Mutating a nanobody against bacterial acylphosphatase

Target, bacterial acylphosphatase: MATTRAHIVVSGRVQGVFYRYSAVEEATRLGLSGWVKNLRDGRVEAVAEGERDAVERFVEWCRRGPPSAHVEKLDVDWEAPTGEFRGFETRY

Starting nanobody: EVQLVESGGGLVQAGGSLRLFCAASGFDVSNYEFAWLRQAPGKRREWVALIYADDEIYYADSVKDRFTISRDNAKNTVSLQMNSLKPEDTAIYFCARSQNNDGILWGQGTQVTVSS

Here is the predicted structure of the unmutated complex.
Amino acid sequence: MATTRAHIVVSGRVQGVFYRYSAVEEATRLGLSGWVKNLRDGRVEAVAEGERDAVERFVEWCRRGPPSAHVEKLDVDWEAPTGEFRGFETRY
Amino acid sequence: EVQLVESGGGLVQAGGSLRLFCAASGFDVSNYEFAWLRQAPGKRREWVALIYADDEIYYADSVKDRFTISRDNAKNTVSLQMNSLKPEDTAIYFCARSQNNDGILWGQGTQVTVSS
């Protein structure tokens, strides 16, 4: 299975709603590495790296988010994997 | 100074009830989203219940119709009423509030043990 990387930006009611916590839990369940962070403009940014099917599932999860979130827009850029991450964590 | 403190855990027989409390200090509960999560030995932490700032509520399927989350703004608490308890509900229960820029504010957890 091919390794891939997605750079994801999520817009909507996505901060202060457990989005980052939930993203770490989901990415970890899927065996992905990378990070998630809140942006100062109210969006959430994430990078996820791992097996293609798992990254695709994570992207589809991001489209919905946790129950408390209301996702209005999801921007995804697919990138070459770097292998630089160990685990999936919140950044600040 | 800002913290969450859980209480109300303990040992109870299957079929019994417990009520957990999450007391907030240093901020008002009225405008925040809160969750109860739990972690059983050797397992991942899992969602139990969530209450939005506008009081919409979500429950995990495993606890739906048995557990009730509620907010008491006057007492500055969030609570979890747990009925019809099963041995599978045995876990450390955590209260959590989300934060925009500092991650999640966690309580220290309270142990619930359900004996058969």
């Amino acid at each position: 299975m091919a390794t891939t990387r997605a750079h994801i930006v999520v817009s909507g009611r996505v901060q202060g709603v457990f989005y980052r916590y939930s993203a770490v839990e989901e990415a970890t369940r899927l065996g992905l590495s990378g990070w998630v962070k809140n942006l100062r403009d109210g969006r959430v940014e994430a990078v996820a790296e791992g097996e293609r099917d798992a990254v695709e599932r994570f992207v589809e999860w991001c489209r919905r988010g946790p129950p408390s979130a209301h996702v209005e827009k999801l921007d995804v850029d697919w990138e070459a994997p770097t292998g630089e991450f160990r685990g999936f964590e919140t950044r600040y | 100074e800002v913290q969450l403190v859980e209480s109300g855990g303990g040992l109870v027989q299957a079929g019994g009830s417990l009520r957990l409390f999450c007391a907030a200090s240093g901020f008002d509960v009225s405008n925040y989203e809160f969750a109860w999560l739990r972690q059983a030995p050797g397992k991942r932490r899992e969602w139990v219940a969530l209450i939005y700032a506008d009081d919409e509520i979500y429950y995990a399927d495993s606890v739906k119709d048995r557990f009730t989350i509620s907010r008491d703004n006057a007492k500055n608490t969030v609570s979890l009423q747990m009925n019809s308890l099963k041995p599978e509900d045995t876990a450390i229960y955590f209260c959590a509030r989300s934060q925009n820029n500092d991650g999640i504010l966690w309580g220290q957890g309270t142990q619930v043990t359900v004996s058969s």

All structures and binding outcomes here are computed predictions, and none comes from a measurement.

1. Y52H/A96F/R97I is predicted to bind worse than the starting design, our first reference. It puts a smaller, more polar ring in CDR2 and two hydrophobic side chains in CDR3. Neither design settles into a reliable pose, so there are no contacts to explain the drop. The mutations are discarded.

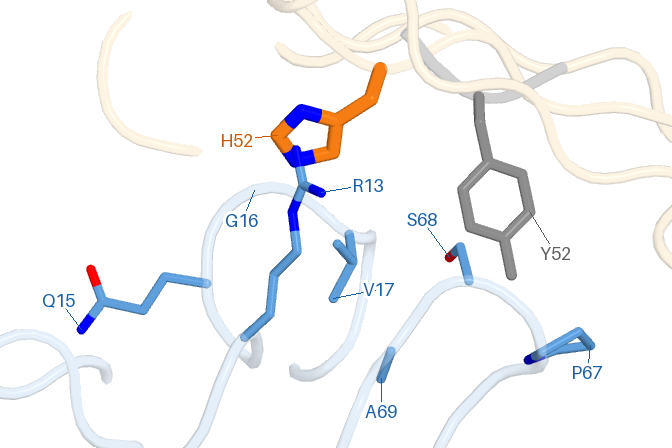
Y52H is shown with target Arg13, Val17, Pro67 and Ser68, with the old side chain in gray, the new one in orange and target residues in blue. The close-ups each come from a single predicted structure, whose polar contacts are dashed; only those that persist from model to model count as bonds in the text.

2. Against this target, E33N/N100H/I104Y is modelled as a poorer binder than the reference. CDR1 loses a negative charge and CDR3 gains two rings, but the nanobody's placement remains uncertain, leaving no structural explanation. The starting design stays.

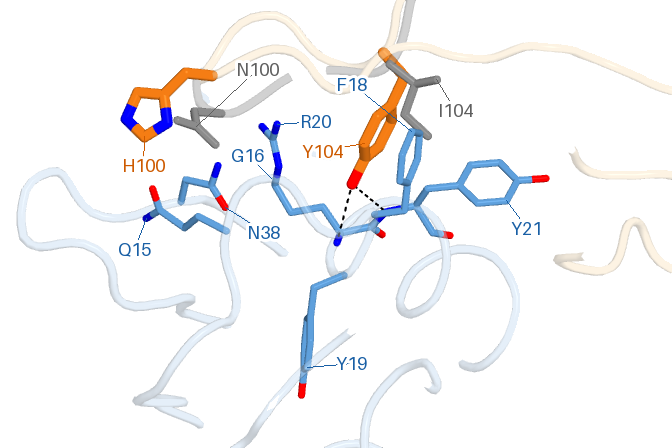
N100H and I104Y are shown with target Gln15, Phe18, Arg20 and Tyr21.

3. Y52N/R97G probably binds about as strongly as the reference, going by the prediction. With two large side chains trimmed, the model does yield a pose, but binder Asn52 has no consistent partner and Gly97 only grazes target Phe18. Neither seems to add much, and neither is kept.

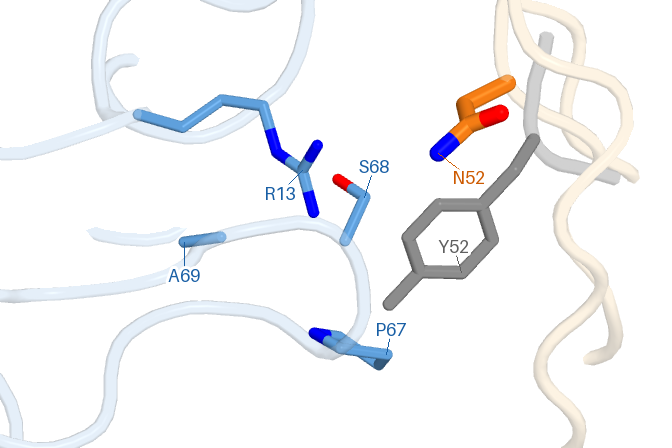
Y52N is shown with target Arg13, Pro67 and Ser68.

4. With A35N/R97K applied, binding is expected to weaken. A methyl group in CDR1 becomes a polar amide, while the CDR3 mutation preserves the positive charge. There is no dependable pose before or after, so the cause is unclear and the reference is unchanged.

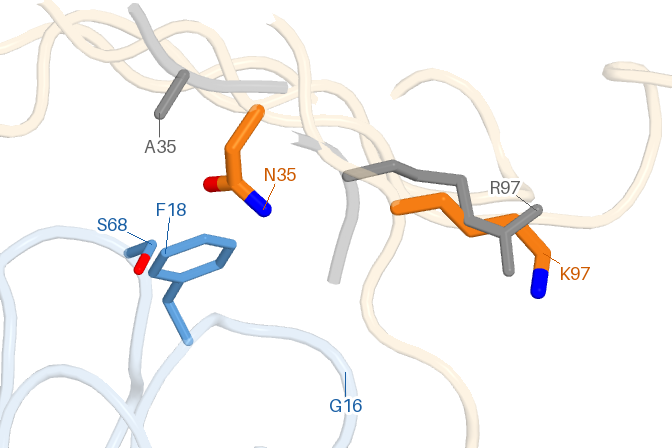
A35N and R97K are shown with target Gly16, Phe18 and Ser68.

5. Y52R/S98D, compared with the reference, is predicted to bind better. The nanobody now has a defined pose. In CDR3, Asp98 lies against target Gly16 and Phe18, hydrogen-bonds to the backbone of Val17 and Phe18, and forms a salt bridge with Arg20. A carboxylate suits this junction of loop and helix, where it can engage backbone amides and a positive side chain together. In CDR2, Arg52 rests on target Ser68 and bonds to its backbone, although it sits near the like charge of target Arg13. Asp98 looks like the larger contributor, but the pair is not separated. Both carry forward.

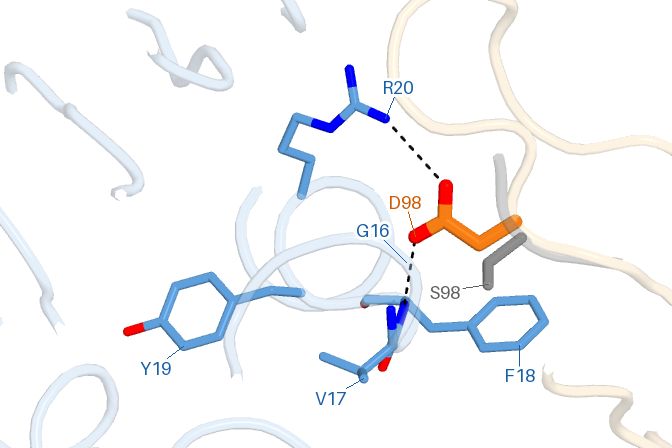
S98D is shown with target Gly16, Val17, Phe18 and Arg20.

6. R97I/I104V is modelled as a better binder than the reference. The contacts of these CDR3 residues do not explain why: Ile97 only brushes target Phe18, as arginine does, and Val104 retains isoleucine's packing against target Phe18 and Tyr21. Elsewhere, framework Trp47 gains contact with target Pro67, which may reflect a small shift in seating. This variant becomes the reference.

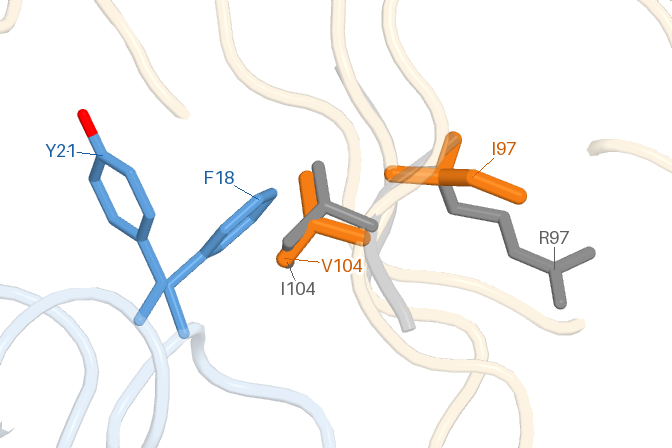
I104V and R97I are shown with target Phe18 and Tyr21.

7. D98S/N100H is predicted to bind less strongly. Binder Ser98 still touches target Gly16 and Phe18 and bonds to the Phe18 backbone, but the Val17 hydrogen bond and Arg20 salt bridge disappear. Binder His100 gives up asparagine's bond to target Gly16, packs against Gln15 and Gly16, and adds a backbone bond to Asn38. Binder Gln99 also gains a backbone bond to target Arg20. These additions apparently cannot make up for the carboxylate, and the variant is dropped.

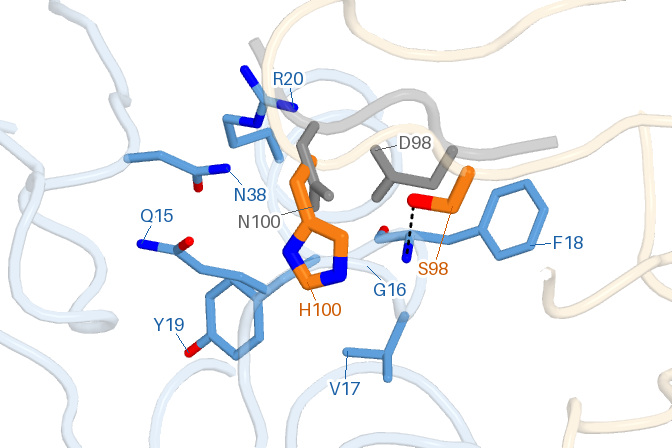
D98S and N100H are shown with target Gln15, Gly16, Phe18, Arg20 and Asn38.

8. When E33Q/L50T/D98G is applied, predicted binding weakens sharply, and the defined pose is lost. In the reference, binder Glu33 touches target Phe18 and hydrogen-bonds to Ser68, while binder Leu50 covers target Phe18 and Pro67. Threonine offers less hydrophobic surface than leucine, and glycine removes the Asp98 side chain altogether. The latter is a likely cause given variant 7, though all three may contribute. None is kept.

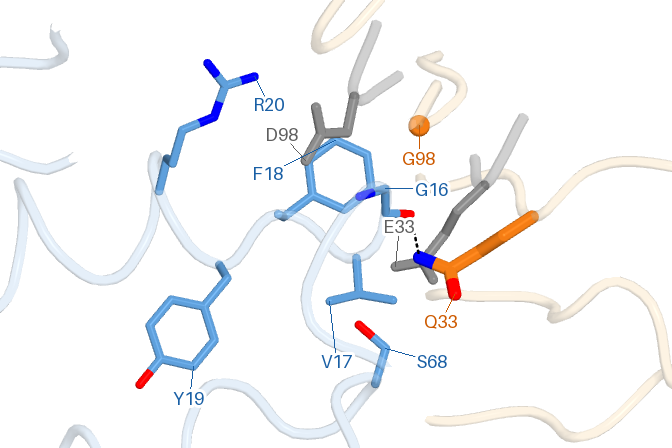
D98G and E33Q are shown with target Val17, Phe18, Arg20 and Ser68.

9. E33M/A35K versus the reference comes out far worse in the prediction, again with no reliable pose. Both original CDR1 residues, Glu33 and Ala35, lie against target Phe18. Putting a long, charged lysine where a methyl group meets that ring could cause crowding and bury an unpaired charge, but methionine's share is unknown. The reference stands.

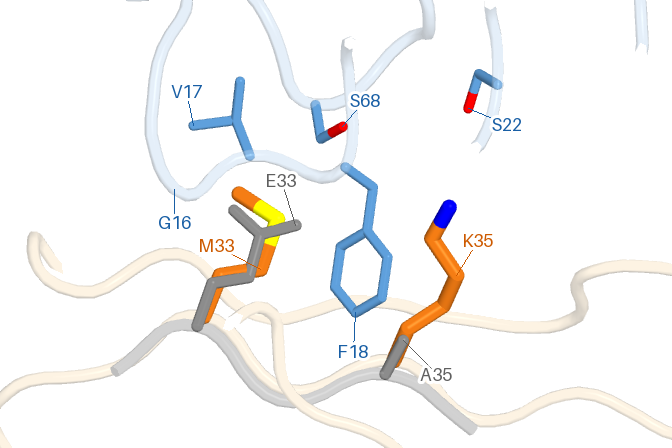
E33M and A35K are shown with target Val17, Phe18, Ser22 and Ser68.

10. For this target, E33L/N100V is computed to be a better binder than the reference. Binder Leu33 trades glutamate's hydrogen bond to target Ser68 for packing across Val17, Phe18 and Ser68, plausibly a better match for a largely nonpolar patch. Binder Val100 loses the bond to target Gly16 but leans on Gln15, while its backbone holds Arg20 and now Asn38. Other binder residues adjust: Asp54 forms a salt bridge with target Arg13, Arg52 and Gln99 gain hydrogen bonds to target Ser68 and Arg20 respectively, and Leu50 leaves target Phe18. Both mutations carry forward and share the credit.

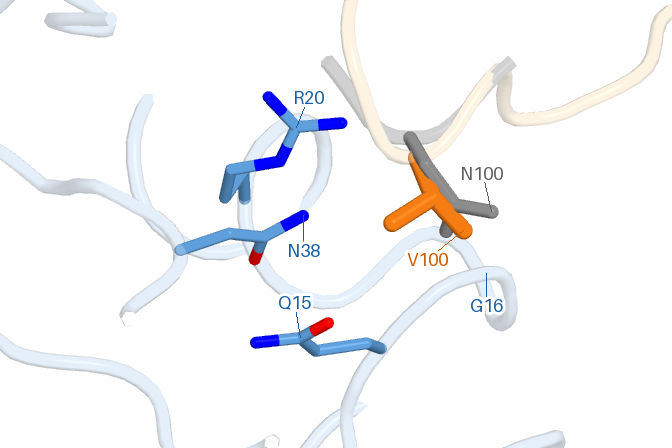
N100V is shown with target Gln15, Gly16, Arg20 and Asn38.

11. A35S/R52L/E56W probably binds less strongly, according to the model. Binder Leu52 removes the charge repulsion with target Arg13, yet hardly reaches that residue and loses arginine's bond to the target Ser68 backbone. In CDR2, Trp56 merely exchanges glutamate's glancing contact with target Arg13 for one with Pro67. Binder Ser35 still meets target Phe18, now with a polar side chain. Lost contact at 52 or added polarity at 35 could explain the decline, and the variant is set aside.

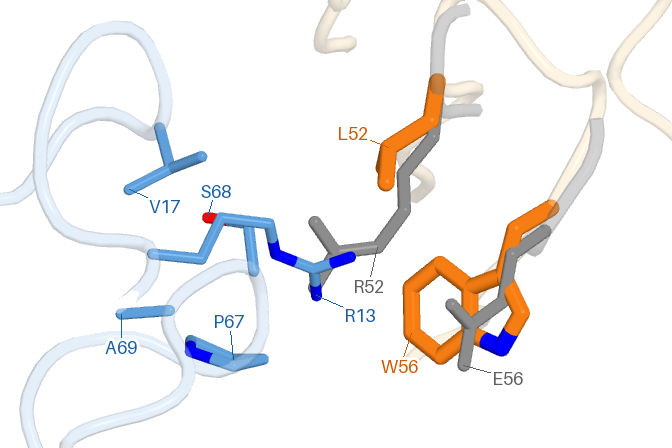
R52L and E56W are shown with target Arg13, Pro67 and Ser68.

12. With Y58W/I97R/D102E, binding is expected to stay about the same. Each binder position keeps its role: 58 in CDR2 rests on target Pro67, 97 skims target Phe18, and 102 in CDR3 bonds to target Arg20 through its backbone, which either acid can do. Binder Leu50 gains packing with target Pro67, while binder Arg52 and Asp54 lose their packing and salt bridge with target Arg13. Arginine's return at no net cost suggests that 97 is tolerant. The reference is retained.

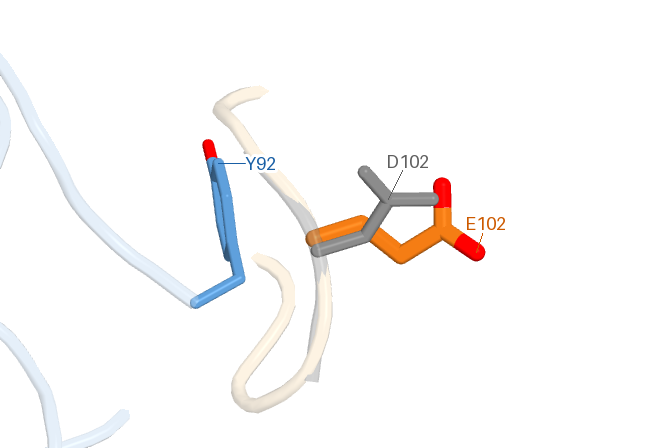
D102E is shown with target Tyr92.

13. A35L/R52W is predicted to be roughly equivalent to the reference. Binder Leu35 packs against target Phe18 as alanine does, so a larger nonpolar group seems to fit. Binder Trp52 lies on target Arg13 and Ser68, with neither arginine's repulsion nor its hydrogen bond. Framework Arg45 gains a hydrogen bond to target Tyr21 and framework Trp47 reaches target Pro66, but binder Asp54 loses its salt bridge. Gains and losses may cancel, and the mutations are not adopted.

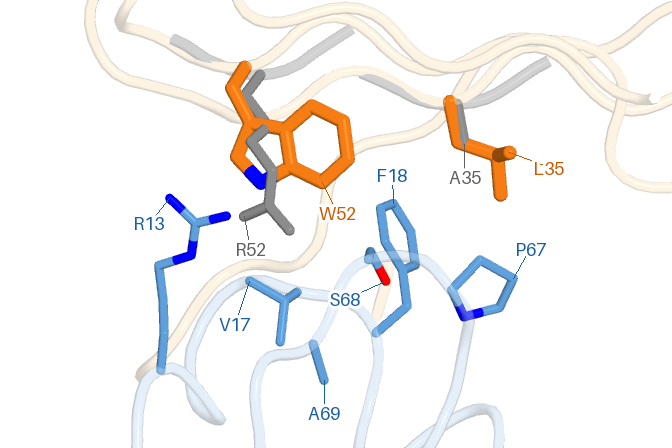
R52W and A35L are shown with target Arg13, Phe18 and Ser68.

14. E56P/Y58E is modelled as about as good a binder as the reference. Binder Pro56 gives up a marginal contact with target Arg13, and binder Glu58 only grazes target Pro67, where tyrosine packs. Binder Leu33 also slips off target Val17. The lost packing has no evident cost, suggesting that this edge of CDR2 is secondary. The reference stays.

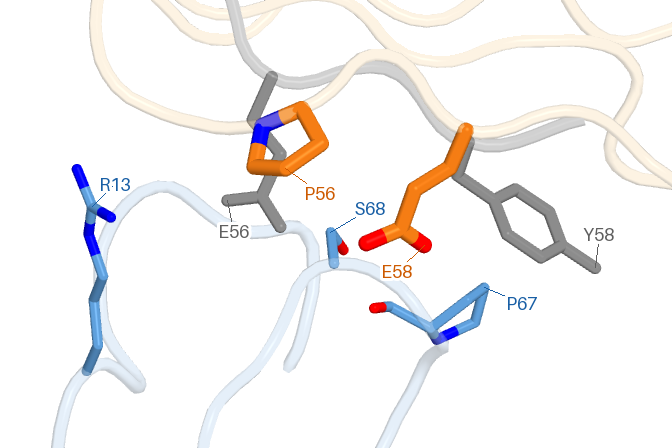
Y58E and E56P are shown with target Arg13, Pro67 and Ser68.

15. L33I/A96V is predicted to bind far less strongly. Both new side chains still touch target Phe18, but binder Ile33 no longer reaches target Ser68. The binder also loses Trp47's packing with target Pro67, Asp54's salt bridge with target Arg13 and Asp102's backbone bond to target Arg20, gaining only Leu37 against target Tyr21. Isoleucine and valine both branch next to the backbone, and that bulk around Phe18 may push the interface out of register. Either could be responsible, and both are discarded.

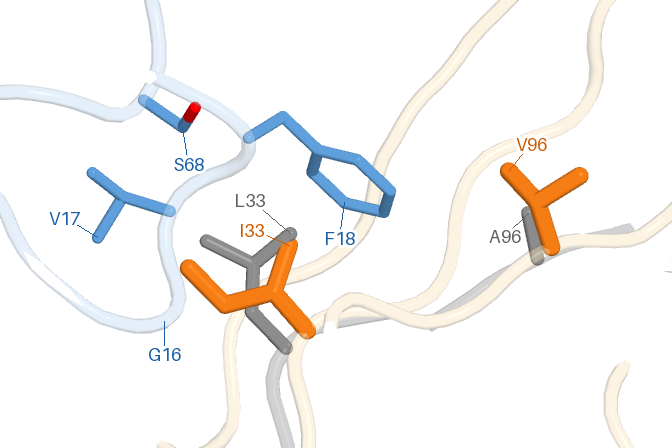
L33I and A96V are shown with target Val17, Phe18 and Ser68.

16. When R52F/I57T/Q99R is applied, binding is expected to strengthen. Binder Phe52 packs against target Arg13 and Ser68, replacing a like charge with an aromatic face, although arginine's hydrogen bond and binder Asp54's salt bridge are lost. Binder position 57 has no stable contact either way, and Arg99 keeps glutamine's backbone bond to target Arg20. Phe52 is the most visible explanation, but it is not tested alone, and tryptophan makes similar contacts in variant 13 without a net gain. All three are kept.

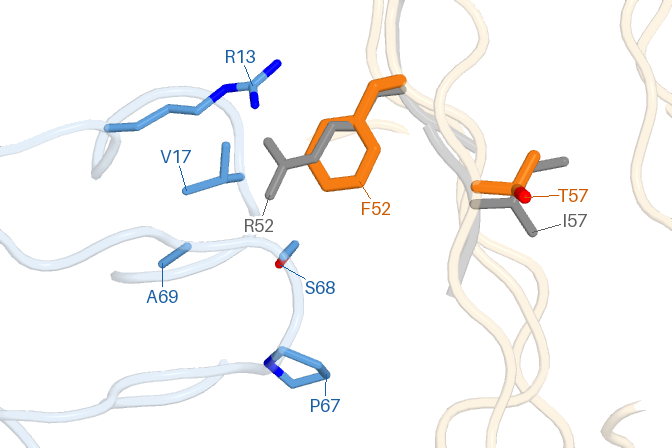
R52F and I57T are shown with target Arg13, Pro67 and Ser68.

Variant 16 is the best design overall and is predicted to bind far better than the start. It carries E33L/Y52F/I57T/R97I/S98D/Q99R/N100V/I104V.

Final nanobody: EVQLVESGGGLVQAGGSLRLFCAASGFDVSNYLFAWLRQAPGKRREWVALIFADDETYYADSVKDRFTISRDNAKNTVSLQMNSLKPEDTAIYFCAIDRVNDGVLWGQGTQVTVSS

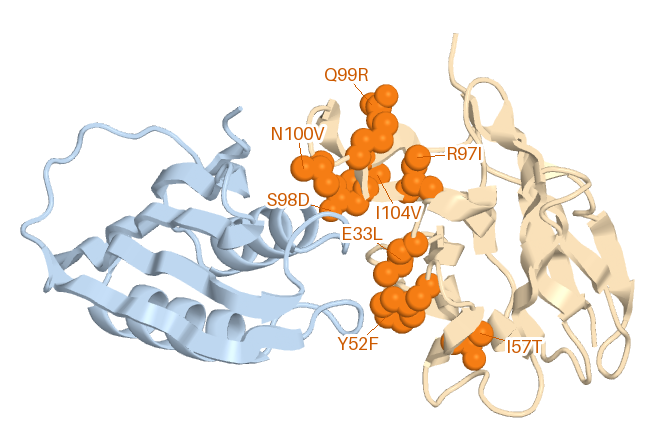
The whole final complex is shown with the target in pale blue, the binder in pale orange and side chains that differ from the start as orange spheres.

The predictions favor a binder that grips the target's Gln15 to Phe18 loop and the helix after it. The clearest preference is for aspartate at binder 98, bonding to the loop backbone and pairing with target Arg20; both variants that remove it fare worse. Binder 99 and 100 add backbone hydrogen bonds, and valine at 100 also packs against target Gln15.

Around target Phe18, the models favor nonpolar side chains of the proper shape: binder Leu33, Ala35, Trp47, Ala96 and Val104. Binder Val104 and Trp106 cover target Tyr21, while binder Trp47, Leu50 and the more dispensable Tyr58 meet target Pro67. At binder 52, an uncharged ring that spans target Arg13 and Ser68 appears suitable.

Since the mutations come in groups, the warnings are inferences. The predictions argue against losing the binder's carboxylate at 98, placing polar or charged residues at 35, enlarging Ala96, and pairing beta-branched residues at 33 and 96.